Nanobody mutations against a Bacteroidota toxin

The target is a toxin from Bacteroidota, possibly a single domain of it.

Target sequence: MPKYDFLISIKAKEDLQRIWEYTFENWSENQADDYYLSIVNKIEQICDHPFSGIDCDFIRAGYRKAWIKSHVIFYRLASNHTIEIIRILHQKQDVNPDLFL

Starting nanobody, numbered sequentially along the chain: QVQLQESGGGLVQAGGSLRLSCAVSGSTSNVLFTDWYRQAPGKQRELVASLRSLGPTRYADSVKGRFTITRDNAKNTVYLQMNSLKPEDTAVYYCHAKARSSSNRNGIDKYWGQGTQVTVSS

The predicted pose of the binder on its target:
Amino acid sequence: MPKYDFLISIKAKEDLQRIWEYTFENWSENQADDYYLSIVNKIEQICDHPFSGIDCDFIRAGYRKAWIKSHVIFYRLASNHTIEIIRILHQKQDVNPDLFL
Amino acid sequence: QVQLQESGGGLVQAGGSLRLSCAVSGSTSNVLFTDWYRQAPGKQRELVASLRSLGPTRYADSVKGRFTITRDNAKNTVYLQMNSLKPEDTAVYYCHAKARSSSNRNGIDKYWGQGTQVTVSS
């Protein structure tokens, strides 16, 4: 069965850290862990359906986005059936090309 | 199901080093976090270090700069390198895993190893 693998960028790992820490500080460890799991599950869904995300042409050709809870996962399709997770940003955050440098 | 087996504990002089190992087996693809906890006699179990599948490590303030958590993915083994050990680090050290539940993809199951004793003498 063909499926995509994924890579996660350094900035996306840092985004995850900020999300987990924010949730931990404002709610609980269990809720932070649950939110982390929801993001992991969404990344796997993207790997199963890599073209399901919405094009983000205003950022860069080839970038796509998908929602999970209050956040947006920005990703692109790389070579060799690989998804690159670029950023994981809050849905209300202003998005500009500089966030993806 | 996930099984955890700790090893590498022992007796060490203050200022010394030990490396603990946690071999992880079973449904390892579902593991999200692998952590080290410790429990000294008469005290509650406390988090020492946390390793995430997709993200940064975390450390208790009391061990920052002295302990390092790492993972060998090929061996499904998580390590805790403990340097500059102090008598206060004496405890049973437990490996702990949080994994996606097989019966509920939104659920998290928790697993504990049996522990390994670390004794730091002055």
């Amino acid at each position: 069965m063909p499926k995509y693998d994924f890579l996660i960028s350094i900035k996306a790992k840092e985004d995850l850290q900020r999300i987990w820490e924010y949730t931990f500080e404002n709610w609980s460890e269990n809720q932070a862990d649950d939110y982390y799991l929801s993001i992991v599950n969404k990344i796997e869904q993207i790997c199963d359906h890599p073209f399901s995300g919405i094009d983000c042409d205003f950022i860069r050709a080839g970038y796509r986005k998908a929602w999970i809870k209050s956040h947006v996962i920005f990703y692109r399709l790389a070579s060799n059936h690989t998804i690159e997770i670029i950023r994981i940003l809050h849905q209300k955050q202003d998005v500009n090309p500089d966030l993806f440098l | 199901q996930v099984q955890l087996q700790e090893s590498g504990g022992g007796l060490v002089q203050a200022g010394g080093s030990l490396r603990l190992s946690c071999a992880v087996s079973g449904s390892t693809s579902n593991v999200l976090f692998t952590d080290w906890y410790r429990q000294a006699p008469g005290k509650q179990r406390e988090l020492v270090a946390s390793l995430r599948s997709l993200g940064p490590t975390r450390y208790a303030d009391s061990v920052k700069g002295r302990f390092t958590i790492t993972r060998d993915n090929a061996k499904n083994t998580v390590y805790l390198q403990m340097n500059s050990l102090k008598p206060e680090d004496t405890a049973v050290y437990y490996c702990h895993a949080k994994a996606r539940s097989s019966s509920n993809r939104n659920g998290i199951d928790k697993y504990w190893g049996q522990g390994t004793q670390v004794t730091v003498s002055s």

All structures and mutation effects described here come from computer predictions, not measurements.

What happens when the starting nanobody takes V31I in CDR1 and S53N in CDR2? Result: Predicted binding is essentially unchanged, and the starting design remains the template. Neither residue at position 31 makes steady contact. Ser53 hydrogen-bonds to the toxin's Tyr36, whereas Asn53 only grazes it, so those bonds appear dispensable here.

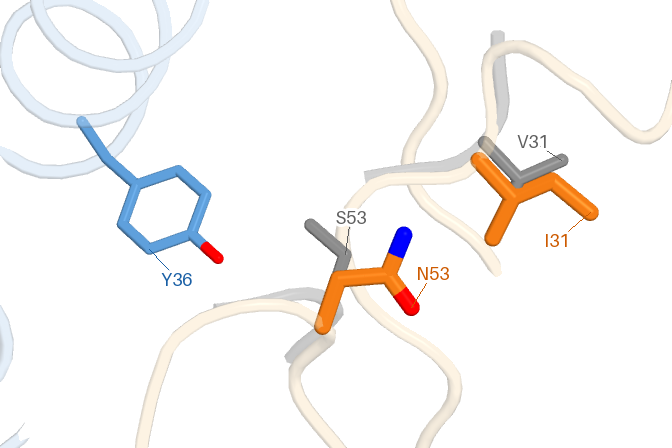
S53N and V31I with toxin Tyr36, showing old side chains in gray, new ones in orange and toxin residues in blue. Only one of the repeated predictions is pictured each time, with dashes for its possible hydrogen bonds; the text goes by what most predictions agree on, which may be fewer bonds.

How do R52N, P56V and R58K, all in CDR2, affect the template? Result: They are predicted to strengthen binding, and this variant becomes the template. Position 52 moves from the toxin's Trp20 to Tyr36, while Lys58 settles against Trp20, which Arg58 hardly reached. Val56 keeps proline's contact with toxin Gln17 and adds Lys13. The broader coverage may explain the gain, but no single mutation can be credited.

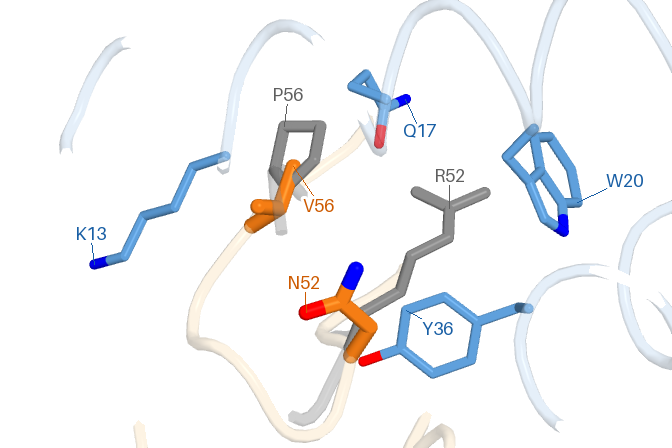
P56V and R52N with toxin Lys13, Gln17, Trp20 and Tyr36.

What follows from N52D in CDR2 with R100K and G107R in CDR3? Result: The modelled interface deteriorates, and the template stays. Lys100 preserves arginine's contacts with toxin Leu37, Asn41 and Glu44, and position 107 remains peripheral. Asp52 gains a hydrogen bond to toxin Tyr36, but the nanobody's Ser53 loses its backbone bond there. Nanobody Leu32 and Phe33 also lose packing, suggesting a less snug fit.

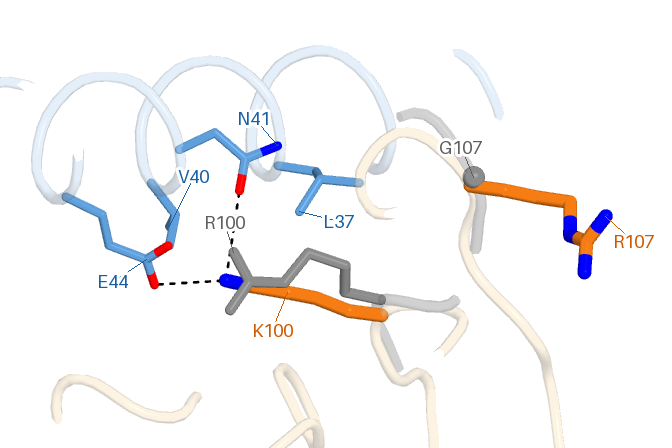
R100K and G107R with toxin Leu37, Val40, Asn41 and Glu44.

What does L54F in CDR2 do alone? Result: The modelled interface improves, and Phe54 joins the template. Leucine lay against the toxin's Phe6 and Tyr36. Phenylalanine keeps both and also reaches Ile8, Lys13, Leu16 and Val40. Its larger ring probably fills this mostly hydrophobic pocket better, outweighing a lost backbone hydrogen bond to Tyr36.

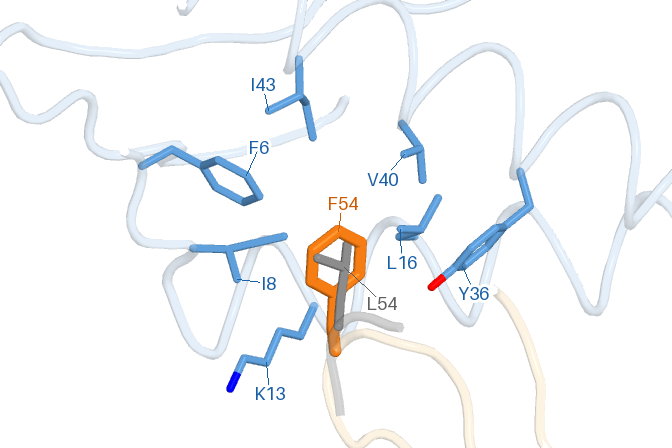
L54F with toxin Phe6, Ile8, Lys13, Leu16, Tyr36, Val40 and Ile43.

How does the template respond to F33R in CDR1? Result: Binding is predicted to weaken sharply, so Phe33 is retained. Its ring rests against the toxin's Trp20, Asp33 and Tyr36. Arginine forms salt bridges with toxin Glu29 and Asp33 and reaches Phe24, but leaves Tyr36. The new charge pairs apparently cannot replace aromatic packing.

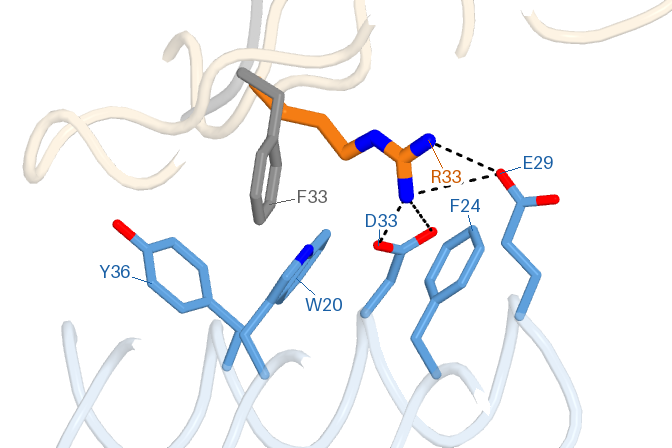
F33R with toxin Trp20, Phe24, Glu29, Asp33 and Tyr36.

What about F33Q in CDR1 with N52G and F54W in CDR2? Result: The modelled interface deteriorates greatly, and the template is unchanged. No reliable binding arrangement emerges, so the new contacts are unknown. All three original residues touched the toxin's Tyr36. Losing the ring at 33, removing the side chain at 52 or crowding the pocket at 54 could each contribute.

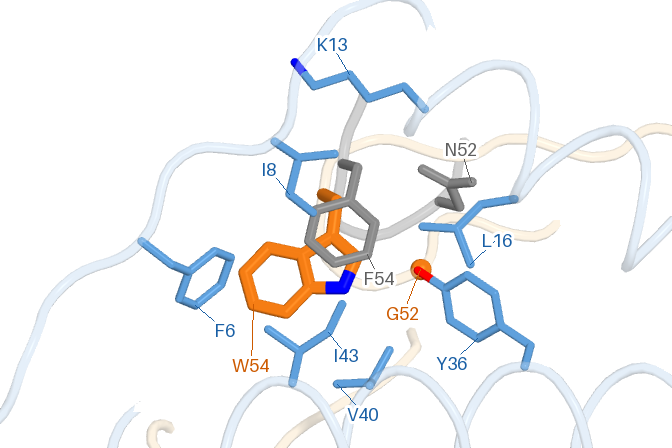
F54W and N52G with toxin Phe6, Ile8, Leu16 and Tyr36.

What is the effect of N52T and V56S in CDR2 with K98Q in CDR3? Result: Predicted binding is much weaker, and the variant is set aside. Thr52 adds contact with toxin Trp20, while Ser56 hydrogen-bonds to Gln17 but loses Lys13. Gln98 replaces lysine's salt bridges to toxin Glu29 and Asp33 with a hydrogen bond to Asp33. Losing a positive charge beside this acidic patch is a plausible, though unisolated, cause.

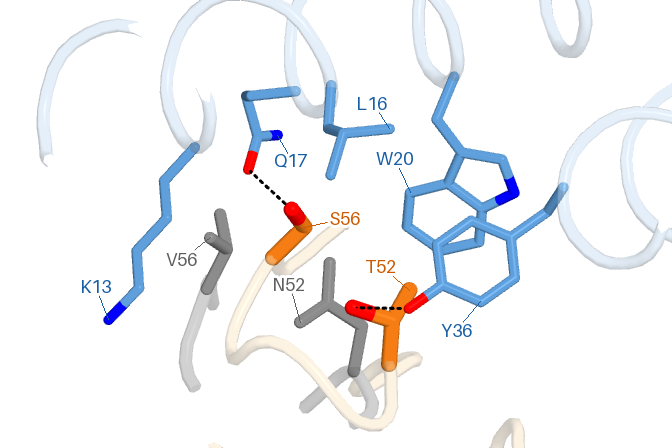
V56S and N52T with toxin Lys13, Gln17, Trp20 and Tyr36.

How do V56E in CDR2 and A99E in CDR3 fare? Result: The pair is predicted to strengthen binding and enters the template. Like valine, Glu56 lies against the toxin's Lys13 and Gln17, and position 99 still has no steady contact. The gain may arise nearby: nanobody Thr57 makes a backbone hydrogen bond to toxin Gln17, Lys58 a salt bridge with Glu25, and framework Leu47 a contact with Phe24. Which mutation is responsible is unresolved.

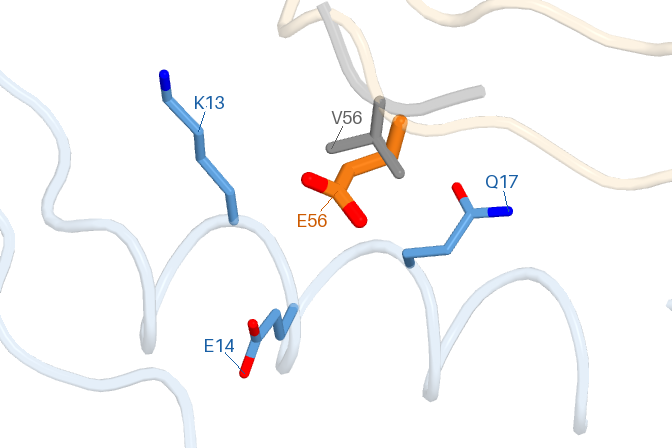
V56E with toxin Lys13, Glu14 and Gln17.

What does L32W in CDR1 do? Result: A large deterioration of the modelled interface leaves Leu32 in place. Both side chains sit against the toxin's Tyr36 and Leu37, so the contacts do not explain it. Tryptophan may simply be too bulky against this helix.

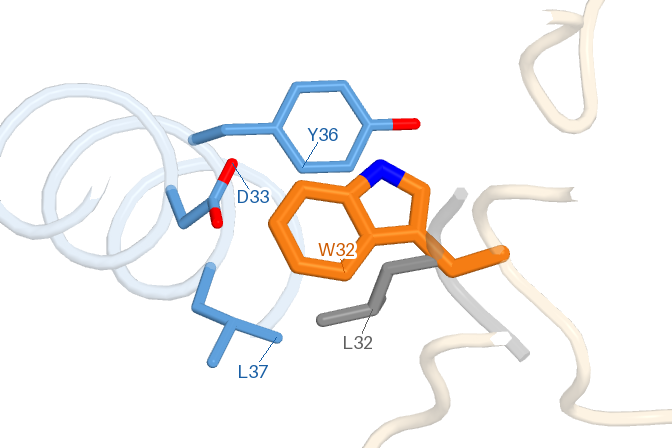
L32W with toxin Asp33, Tyr36 and Leu37.

What changes with F54I in CDR2? Result: It is predicted to weaken binding, and the template keeps Phe54. Isoleucine still touches the toxin's Ile8, Lys13 and Leu16 but misses Phe6 and Tyr36. Since phenylalanine also outperforms leucine, the pocket seems to reward a ring's reach and shape beyond hydrophobicity alone.

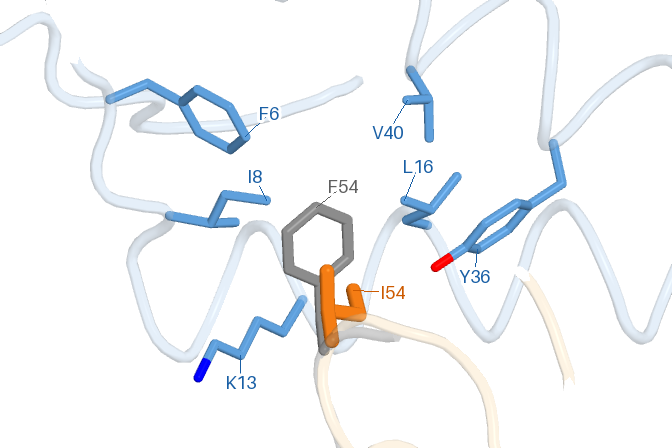
F54I with toxin Phe6, Ile8, Lys13, Leu16, Tyr36 and Val40.

What comes of N52V and K58E in CDR2 with N106R in CDR3? Result: The modelled interface deteriorates severely, and the template stands. The nanobody docks differently. Position 52 loses toxin Gln17 and Tyr36, and position 58 loses Trp20, Phe24 and Glu25. Arg106 merely brushes toxin Phe6 and Ile8, where asparagine hydrogen-bonded to Asn41. Repulsion between nanobody Glu58 and toxin Glu25 is one possible trigger.

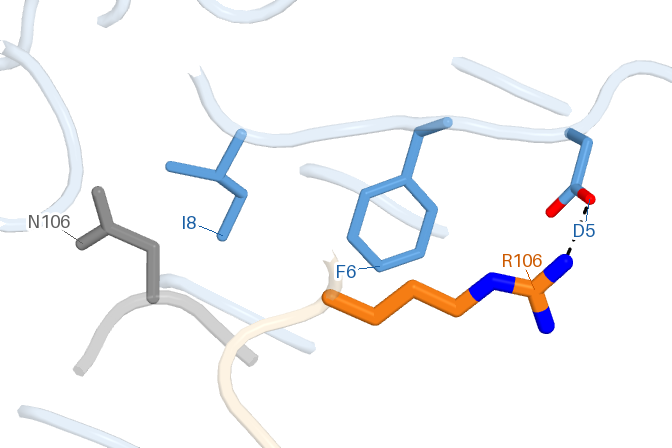
N106R with toxin Asp5, Phe6 and Ile8, the old nanobody laid onto the new pose.

How do S53D and F54Y in CDR2 behave with R100T in CDR3? Result: Binding is predicted to weaken greatly, so none is adopted. The variant has no trustworthy placement on the toxin. Tyr54 would bring a hydroxyl to a mostly hydrophobic pocket, Asp53 a charge beside toxin Tyr36, and Thr100 could not form arginine's salt bridge with toxin Glu44. Any of these could matter.

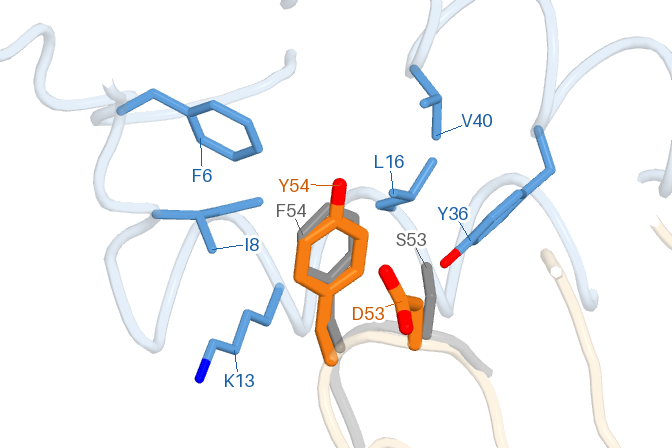
F54Y and S53D, laid onto the template's pose, with toxin Phe6, Ile8, Leu16 and Tyr36.

What do S50T and N52D in CDR2 do together? Result: The modelled interface deteriorates, and neither is kept. Thr50 sits more fully against the toxin's Trp20 than serine did. Asp52 swaps a hydrogen bond to toxin Gln17 for one to Tyr36, while nanobody Ser53 and Phe54 lose their hold on that tyrosine. The earlier Asp52 variant also lost Ser53's backbone bond, hinting that aspartate unsettles this loop.

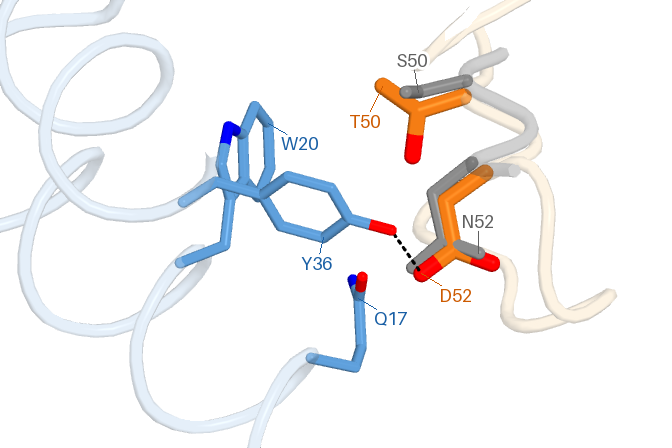
N52D and S50T with toxin Gln17, Trp20 and Tyr36.

What happens with E56I in CDR2 and N106D in CDR3? Result: Predicted binding weakens, and the template carries on. Ile56 still touches the toxin's Lys13 and Gln17, but neighboring Thr57 loses its backbone bond to Gln17. Asp106 gives up asparagine's hydrogen bond to toxin Asn41. Either polar loss could account for the decline.

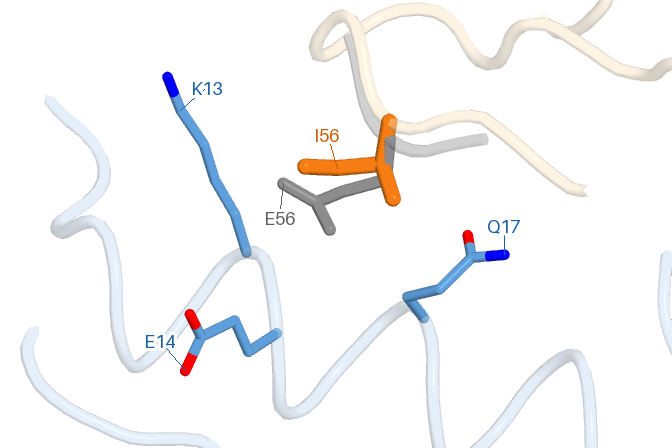
E56I with toxin Lys13, Glu14 and Gln17.

What is the outcome of L32N in CDR1, S50G in CDR2 and K110S in CDR3? Result: The modelled interface is far poorer, and the variant is dropped. Its position on the toxin is too uncertain to assign contacts. Leu32 offered hydrophobic contact with toxin Tyr36 and Leu37, Lys110 hydrogen-bonded to Asn30, and Ser50 only skimmed Trp20. A polar residue may suit position 32 poorly, though this is not tested alone.

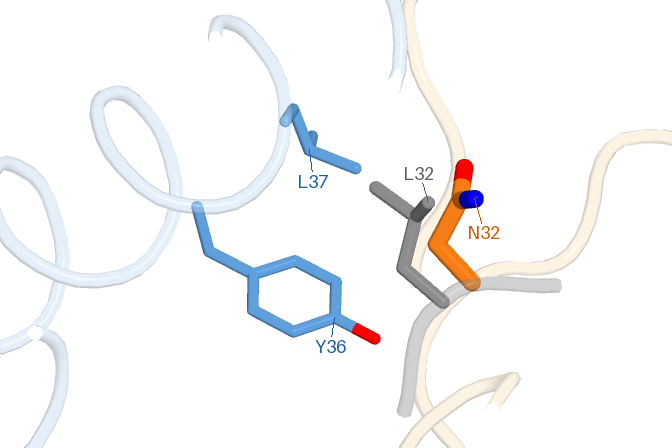
L32N with toxin Tyr36 and Leu37.

How does the template take F33H in CDR1 with R100P and I108S in CDR3? Result: These are predicted to weaken binding drastically and are not carried forward. No dependable complex is modelled. Phe33 covered toxin Trp20 and Tyr36, Ile108 covered Asp33 and Leu37, and Arg100 engaged Leu37, Asn41 and Glu44. The variant probably erodes packing and charge pairing at once, and proline may also distort the loop.

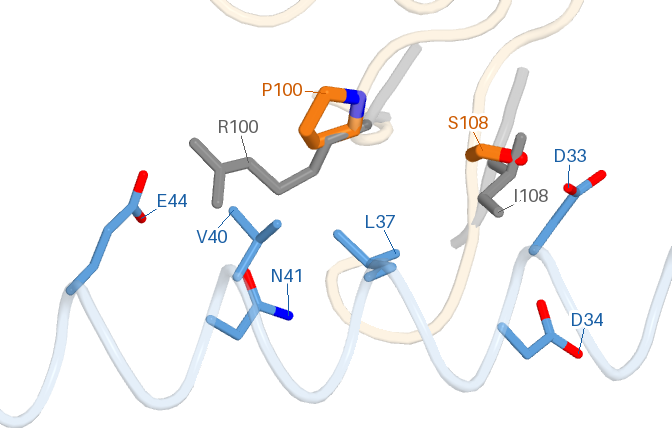
R100P and I108S, laid onto the template's pose, with toxin Asp33, Leu37, Asn41 and Glu44.

The best design overall is the template reached with V56E and A99E. It differs from the start by R52N, L54F, P56E, R58K and A99E, and its confidently modelled interface is far better.

Final nanobody: QVQLQESGGGLVQAGGSLRLSCAVSGSTSNVLFTDWYRQAPGKQRELVASLNSFGETKYADSVKGRFTITRDNAKNTVYLQMNSLKPEDTAVYYCHAKERSSSNRNGIDKYWGQGTQVTVSS

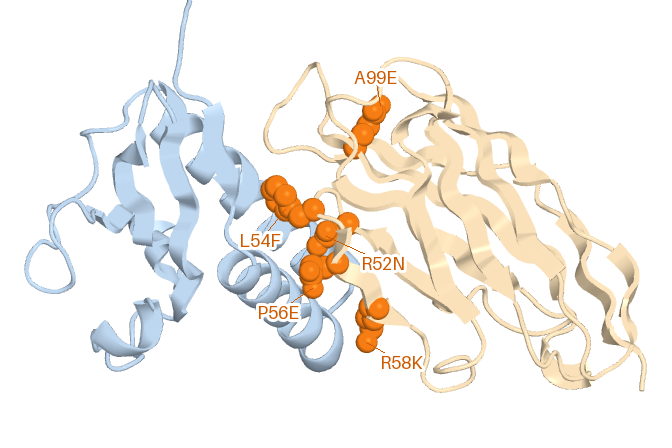
The final complex, with the toxin pale blue, the nanobody pale orange and side chains that differ from the start as orange spheres.

The predictions favor well-fitted hydrophobic side chains around the toxin's Tyr36. Single mutations give the clearest evidence: the nanobody does best with Phe54 in the pocket lined by toxin Phe6, Ile8 and Leu16, Phe33 against Trp20 and Tyr36, and Leu32 against Tyr36 and Leu37. They disfavor aliphatic residues at 54, arginine at 33 and tryptophan at 32.

More tentatively, since these mutations came in groups, the predictions favor positive nanobody residues facing the toxin's acids: Lys58 at Glu25, Lys98 at Glu29 and Asp33, and Arg100 at Glu44, alongside the untested Arg105. They also favor nanobody Asn52 and Glu56 near toxin Gln17, Asn106 at Asn41, and hydrophobic Ile108 on Leu37. Aspartate at 52, charge reversal at 58 and trading close packing for new polar contacts are best avoided.